# Changes to a minibinder against LptC

The starting design was a 68-residue minibinder set against the strands of LptC, the periplasmic protein of the LPS export ABC transporter from Bacteroidales.

Target sequence: MRNNVWKIIMLTGILASTSCKEKSFDYEYRIVNDQPCDVILKFTLDKNNVSYEDTIAPSTDTLIYLREDVTGNEVWDVETSAQVYPFKEITAYRMTEPVDTSKNLKLRRMWEGVMETTKYGEERGVYSLHLVDSVFNKTILAPTDTTSSDSTITE

Starting binder: QYYESKYYYRVVLINYRGEDYPALRFLDSKDDSGEKDYVPFPNKSKEDLIKKAEKLSKDFGIDYEEEL

This is the structural model for those sequences.
């Protein structure tokens, strides 16, 4: 039984050694199309400056980027001015009449970030952005004619 | 045909949360972090992903490699 004891000790030592190092995590980036129409998503990655485009069907939750084996826990309370890695640019176009363009989606405050634990105890970061009406400029655009509009409208 | 760009990507099949996704894996020969980065394309065939990879290569002047 000495071999079994040695294997157990060796396995325990390996586990202890790995627990002394900073853990690595996977990070998901998900877009949830809450619109009743298709949304065209365009994004450019900061790392390589390559642009991508995908069409997201209504009521679809889509994984758009995955990072594996990232050292450290990156999900934290981040100032609203921070940007979500990995995007240099990210914009959505809802296919309404006319087409409606989103606000700046790369800001961290646009995303919900949480650490999830699997049923096997594995931890991963999940960034989710819900494409609700308020994300799009049609619902929040102010008139650009500020001088006349201010005098007429503010009454 | 050697470009200044160090960016390469592969068409891969990843298994994530028990499901297979065709994806573009980004490769940077100078990156030694051990991090793996993917752009997954759920609900696309491997053939459609290759067409998208070819279009990206043309649009940005970046070579790509297939990993079968």
């Amino acid at each position: 039984m000495r071999n079994n004891v040695w294997k157990i000790i060796m396995l325990t030592g390996i586990l202890a050694s790995t627990s002394c190092k900073e853990k690595s995590f996977d990070y998901e980036y998900r877009i949830v199309n809450d619109q009743p129409c298709d949304v065209i998503l365009k994004f450019t990655l900061d790392k390589n400056n390559v642009s991508y485009e995908d069409t997201i069907a209504p009521s679809t939750d889509t994984l758009i980027y995955l990072r594996e084996d990232v050292t450290g826990n990156e999900v934290w309370d981040v100032e609203t001015s921070a940007q979500v890695y990995p995007f240099k640019e990210i914009t959505a176009y809802r296919m309404t009449e006319p087409v409606d363009t989103s606000k700046n989606l790369k800001l961290r405050r646009m995303w919900e970030g949480v650490m999830e634990t699997t049923k096997y105890g594995e931890e991963r970061g999940v960034y989710s952005l819900h494409l609700v009406d308020s994300v799009f400029n049609k619902t929040i655009l102010a008139p650009t004619d500020t001088t006349s509009s201010d005098s007429t409208i503010t009454e | 045909q050697y470009y200044e760009s160090k960016y390469y990507y592969r068409v891969v099949l990843i298994n994530y949360r028990g499901e297979d996704y065709p994806a573009l894996r980004f490769l940077d020969s100078k990156d030694d972090s051990g991090e793996k980065d993917y752009v997954p394309f759920p609900n696309k065939s491997k053939e459609d992903l290759i067409k998208k990879a070819e279009k990206l290569s043309k649009d940005f002047g970046i070579d790509y490699e297939e990993e079968l």

Binder strand 3 paired with the target backbone, K36 with target E68 and Y38 with target L66. Binder helix 1 rested on target V50 and Y52, and salt bridges flanked the interface. All structures and binding effects here were computed, not measured.

Each mutant was compared with the reference, the best design so far. Residues belong to the binder unless marked as the target's.

## E35→D + L56→V

E35 formed a salt bridge with target R67 and touched target V70, while L56 lay against target Y52. The predicted effect of shortening both was weaker binding. D35 paired with target K47 instead, and V56 only grazed target V50. Lost reach at either position could have been responsible.

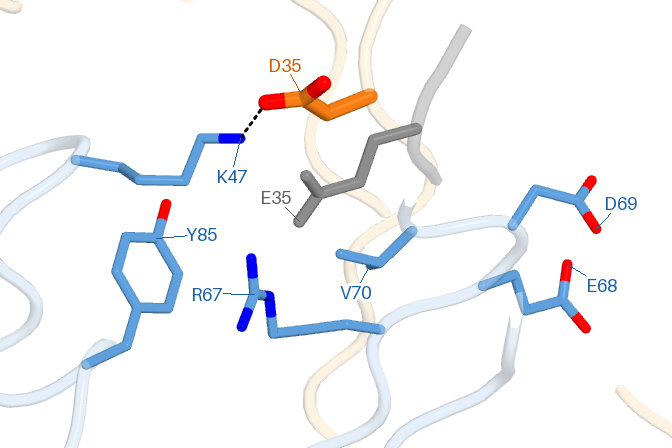
E35→D near target K47, R67 and V70, with the old side chain gray, the new one orange and target residues blue. Throughout, dashed lines are the polar contacts of just the one model drawn; the text goes by what most predictions agree on, which may be fewer bonds.

## G34→K

Loop residue G34 had only marginal contact with target E68 and D69. With lysine present, the binder's hold was predicted to loosen. K34 rested on target D69, but Y16 left target L63. The loop may have needed glycine's backbone freedom.

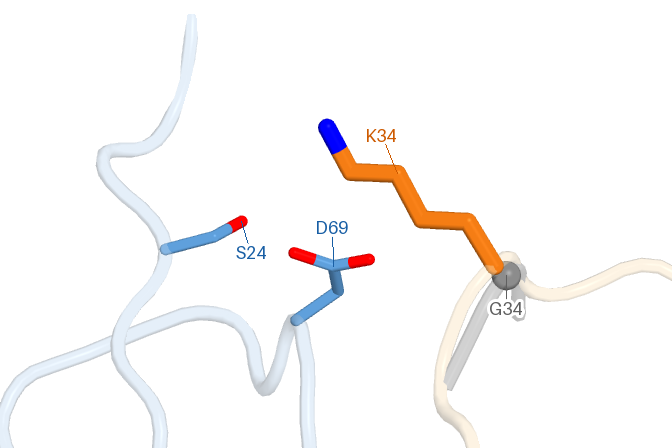
G34→K beside target S24 and D69.

## E35→S + F60→Y

E35 paired with target R67, and F60 covered target V50. Swapping in serine and tyrosine left modelled binding about level with the reference, which was retained. S35 hydrogen-bonded to target K47 and Y60 to the backbone of target S51, perhaps offsetting the lost salt bridge.

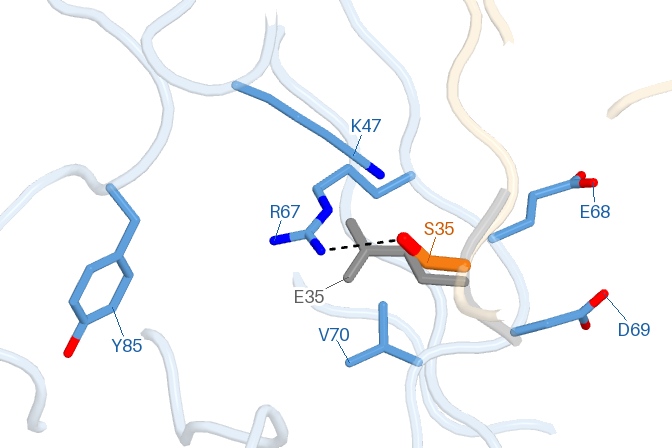
E35→S near target K47, R67 and V70.

## Y64→L

Y64 sat in a loop without lasting target contact. The mutant was flagged as tighter in prediction and became the reference. L64 also stayed clear of the target. Y16 gained a hydrogen bond to target R30, but no local contact explained the improvement.

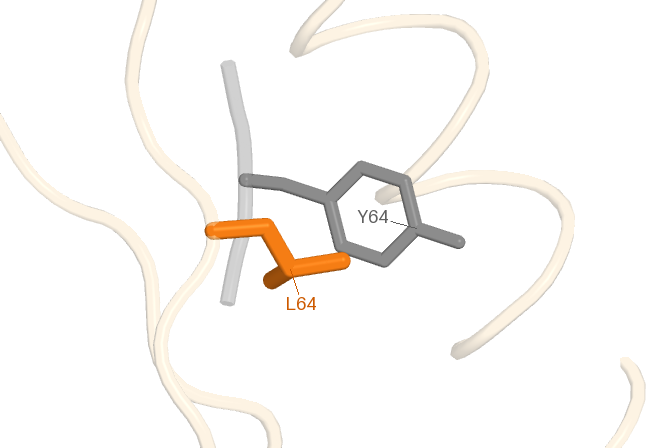
Y64→L, with no target residue close enough to draw.

## E35→N + D37→W

E35 bridged to target K47 and R67, while D37 bonded to target K47 and Y65. The expected effect was much weaker binding. N35 hydrogen-bonded to target R67 and E74, and W37 lay against target K47, Y65 and R67. Removing both negative charges from this basic patch probably cost more than the added packing returned.

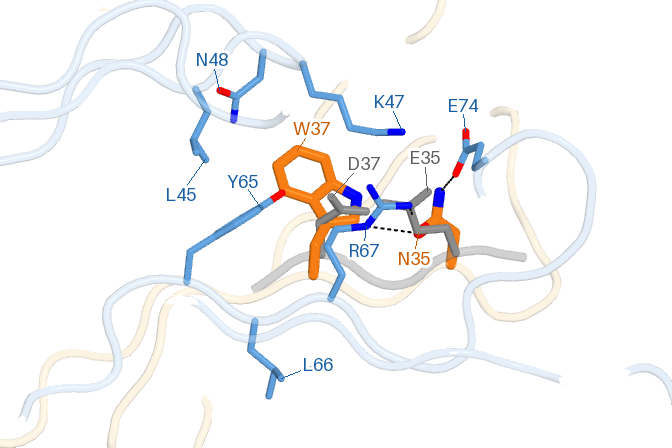
E35→N + D37→W among target K47, Y65, R67 and E74.

## Y7→R + D37→E

Y7 hydrogen-bonded to the backbone of target K47, whose side chain paired with D37. With both changes present, the modelled hold loosened. E37 kept that salt bridge and reached target Y85, but R7 found no steady partner and D31 lost its bridge to target K47. Those losses may have outweighed the gain.

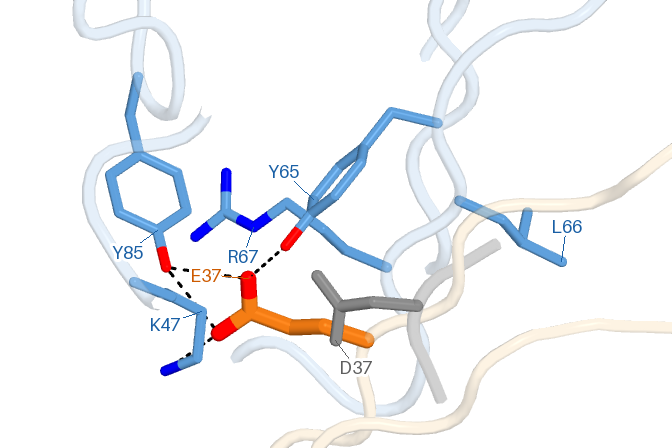
D37→E near target K47, Y65, R67 and Y85.

## P40→V + F60→N

P40 touched target L63 and I64, and F60 touched target V50. Swapping in this pair gave a stronger predicted binder, the new reference. V40 added a backbone hydrogen bond with target I64 and contact with target Y65, while N60 stayed on target V50. Valine supplies the backbone NH that proline lacks, so longer strand pairing was a plausible cause, though neither change was isolated.

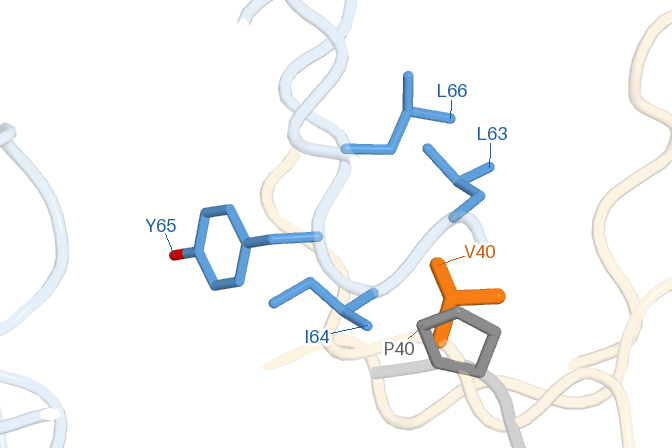
P40→V alongside target L63, I64 and Y65.

## N60→I

N60 rested on target V50. Isoleucine was flagged as probably looser than the reference in the model. I60 kept the contact, but Y7 lost its packing against target K47, as did F26 against target L45. The branched side chain may have shifted the neighbouring fit.

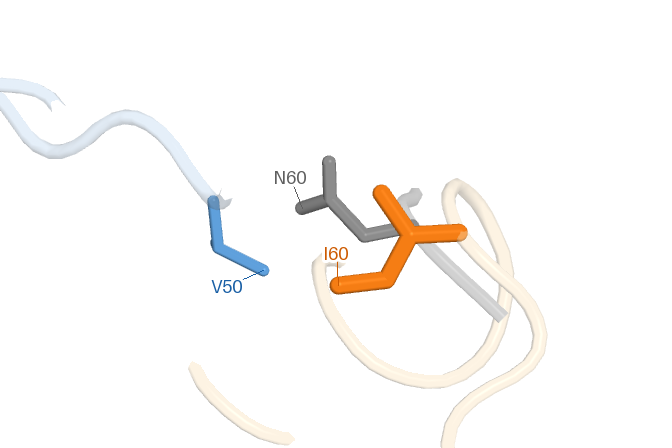
N60→I beside target V50.

## Y7→W

Y7 lay against target K47 and N48, hydrogen-bonding to the former's backbone. The computed effect was neither stronger nor weaker binding, so tyrosine stayed. W7 kept only the packing against target K47, suggesting that a large ring could do without the hydrogen bond.

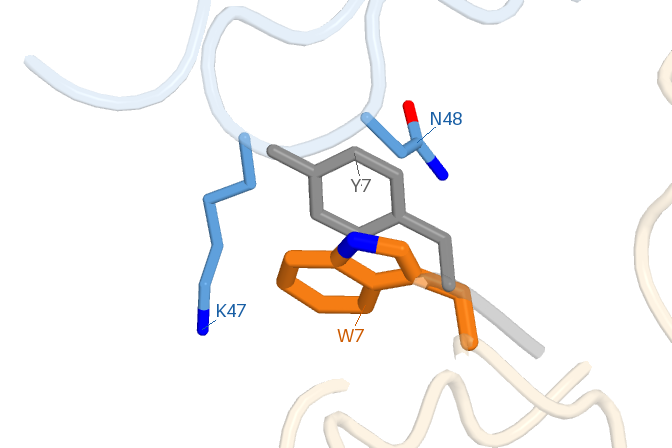
Y7→W beside target K47 and N48.

## L24→Y + E67→R

L24 brushed target Y52, and E67 had no steady target partner. With both replaced, the hold was predicted to loosen greatly. Y24 now pressed against target Y52, while R67 remained unengaged. The contacts did not explain the loss, though crowding by the larger ring was possible.

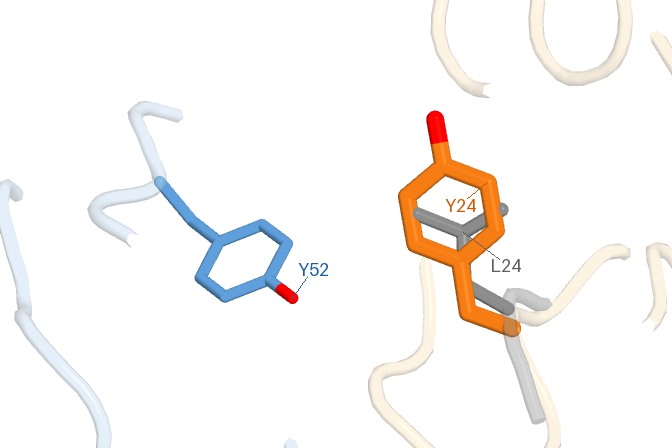
L24→Y beside target Y52.

## E66→I

E66 lay in a loop off the interface. Swapping in isoleucine produced a weaker predicted binder. I66 made no lasting target contact either, and Y16's new contact with target D26 offered no explanation.

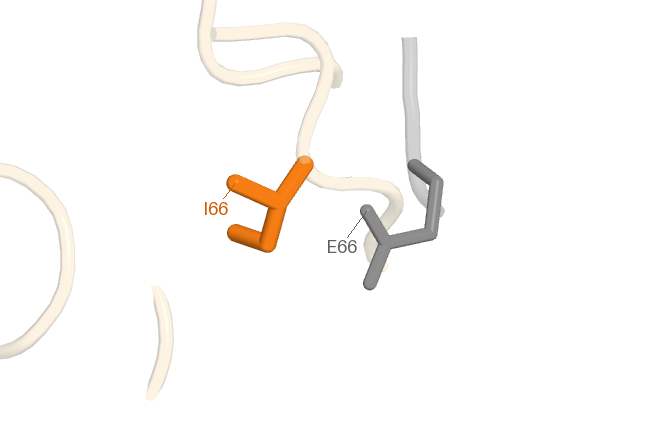
E66→I, with the old binder laid onto the new pose and no target residue near enough to draw.

## Y9→L + E66→W

Y9 hydrogen-bonded to target N48 and Y52, whereas E66 had no target partner. The pair was flagged as probably indistinguishable from the reference in predicted binding and was not kept. L9 only skimmed target Y52, and W66 stayed clear. A new bond from K52 to the backbone of target E53 may have compensated.

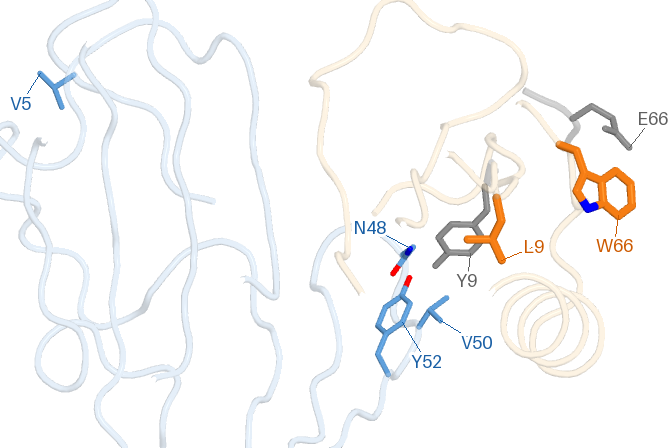
Y9→L + E66→W, shown with target N48, V50 and Y52.

## Y9→H + F41→I

Y9 engaged target N48 and Y52, and F41 grazed target Y52, E53 and D54. The predicted effect was weaker binding. H9 kept only a hydrogen bond to target Y52, and I41 had no steady contact. Since the previous mutant tolerated losing Y9, suspicion fell on F41→I, without proof.

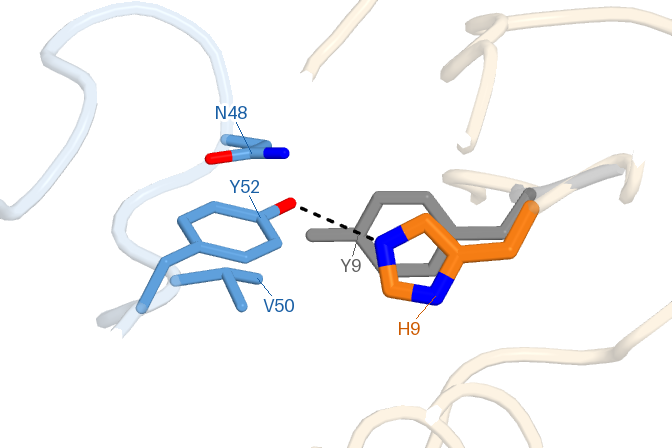
Y9→H near target N48, V50 and Y52.

## N15→K + K52→Y

N15 made no lasting target contact, and K52 just reached target E53. With both changes present, the computed hold tightened, and both were carried forward. Binder Y52 hydrogen-bonded to the backbone of target E53, while K15 remained unengaged. The tyrosine may have anchored the helix, but its contribution was not isolated.

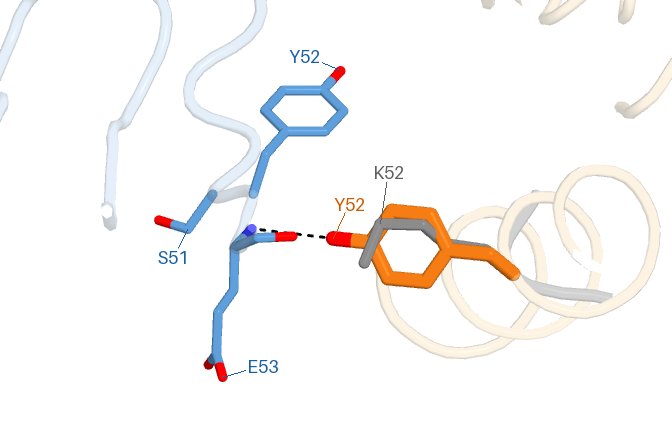
K52→Y near target S51, Y52 and E53.

## F26→I

In this reference, F26 on strand 2 only brushed target K47 and N48. Swapping in isoleucine gave a stronger modelled binder, which became the reference. I26 settled against target K47, as did Y7 and D37. The smaller side chain possibly let all three close around the lysine's hydrocarbon stem.

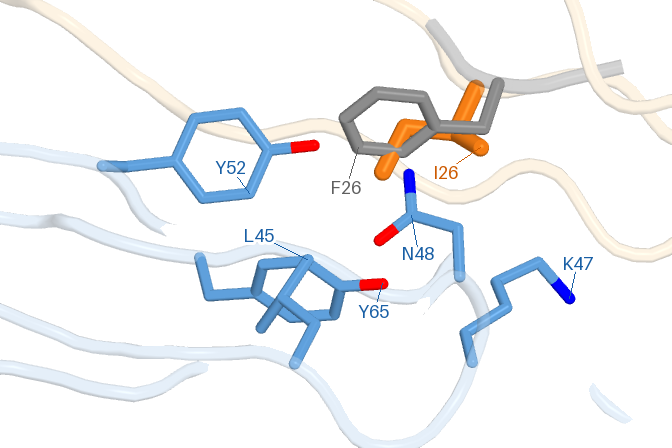
F26→I among target L45, K47, N48 and Y65.

## P42→L + N60→F

P42 touched target T62, and N60 touched target V50. The prediction flagged this mutant as far looser than the reference. Both contacts survived and F60 added target S51, but V40 lost target Y65. Losing proline's rigidity or adding bulk on the helix could have disturbed strand 3.

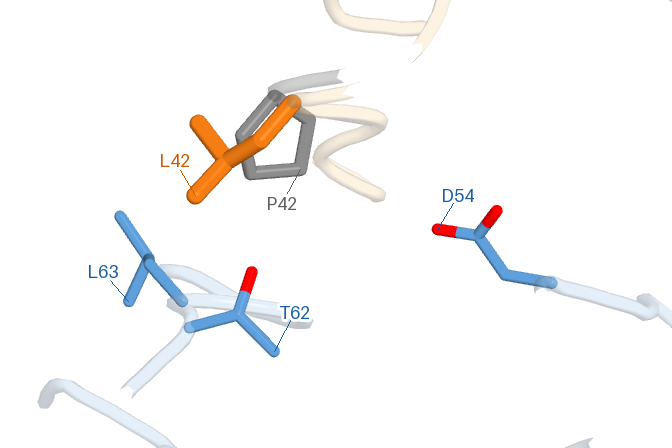
P42→L near target D54, T62 and L63.

## N60→R + I62→V

N60 sat on target V50, and I62 lightly touched target N48 and V50. The expected effect was weaker binding. R60 had no steady contact, and V62 only grazed target V50. Uncovering that valine may have contributed.

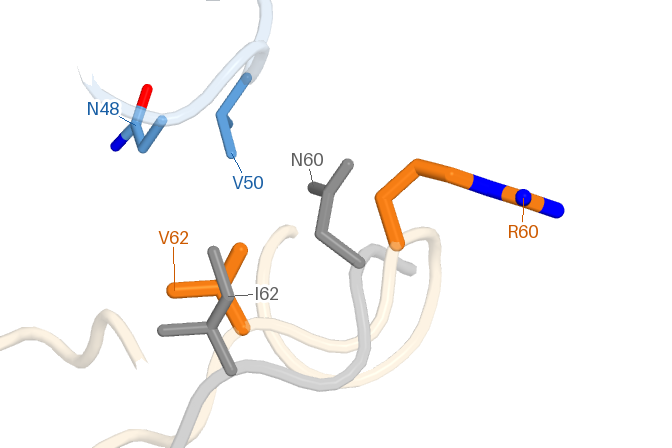
N60→R + I62→V near target N48 and V50.

## Y21→F + K36→R

Y21 leaned on target L63, while K36 paired with the backbone of target E68 and the charge of target D69. With both changes present, predicted binding held about steady, and the reference stood. R36 added a salt bridge to target E68, while F21 nearly lost target L63. The effects may have cancelled.

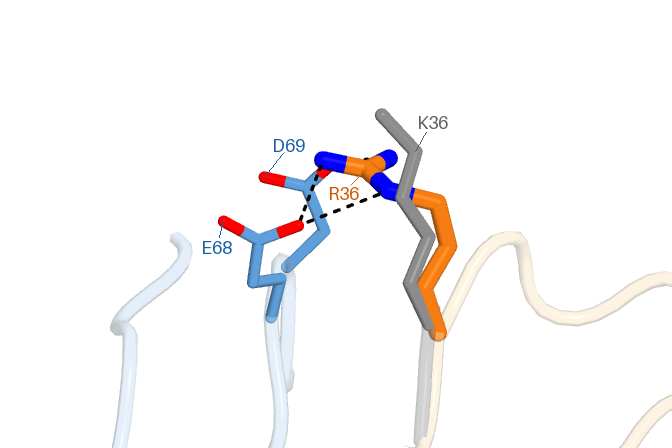
K36→R beside target E68 and D69.

## The resulting design and what the target wants

The best design was the F26→I mutant, carrying N15→K + F26→I + P40→V + K52→Y + F60→N + Y64→L. It was predicted to bind far better than the start, with a confidently modelled interface.

Final binder: QYYESKYYYRVVLIKYRGEDYPALRILDSKDDSGEKDYVVFPNKSKEDLIKYAEKLSKDNGIDLEEEL

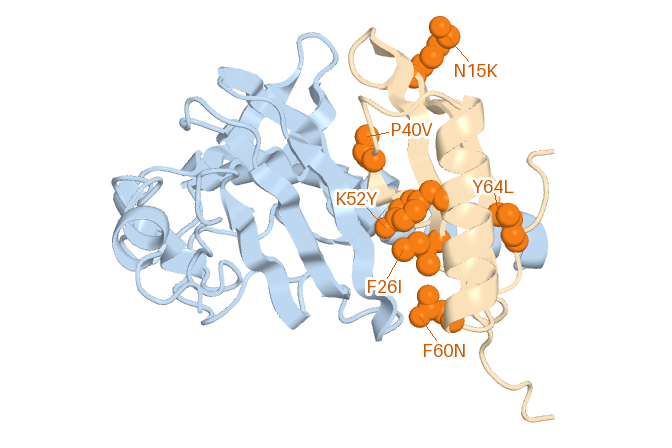
The final complex, with the target pale blue, the binder pale orange and side chains that differ from the start as orange spheres.

The predictions favored a binder strand paired with target E68, L66 and I64 through positions 36, 38 and 40, with a backbone NH available at 40. Along it, they suited acidic residues at 35 and 37 near target R67 and K47, a basic residue at 36 facing target D69, and aromatic or hydrophobic side chains at 38 to 40. Y16 and R17, never varied, held target E28.

Around that strand, the predictions favored isoleucine over phenylalanine at 26 and accepted either tyrosine or tryptophan at 7, both positions meeting target K47. The preferred helix placed tyrosine at 52, leucine at 56 and asparagine at 60 against target E53, Y52 and V50 respectively. Leucine at 64 helped without touching the target.

The predictions argued against lysine at 34, isoleucine at 60, and isoleucine at 66. The largest losses came with paired changes: removing both acids at 35 and 37, L24→Y + E67→R, and P42→L + N60→F. Each added packing, so extra contact alone was a poor guide to predicted affinity.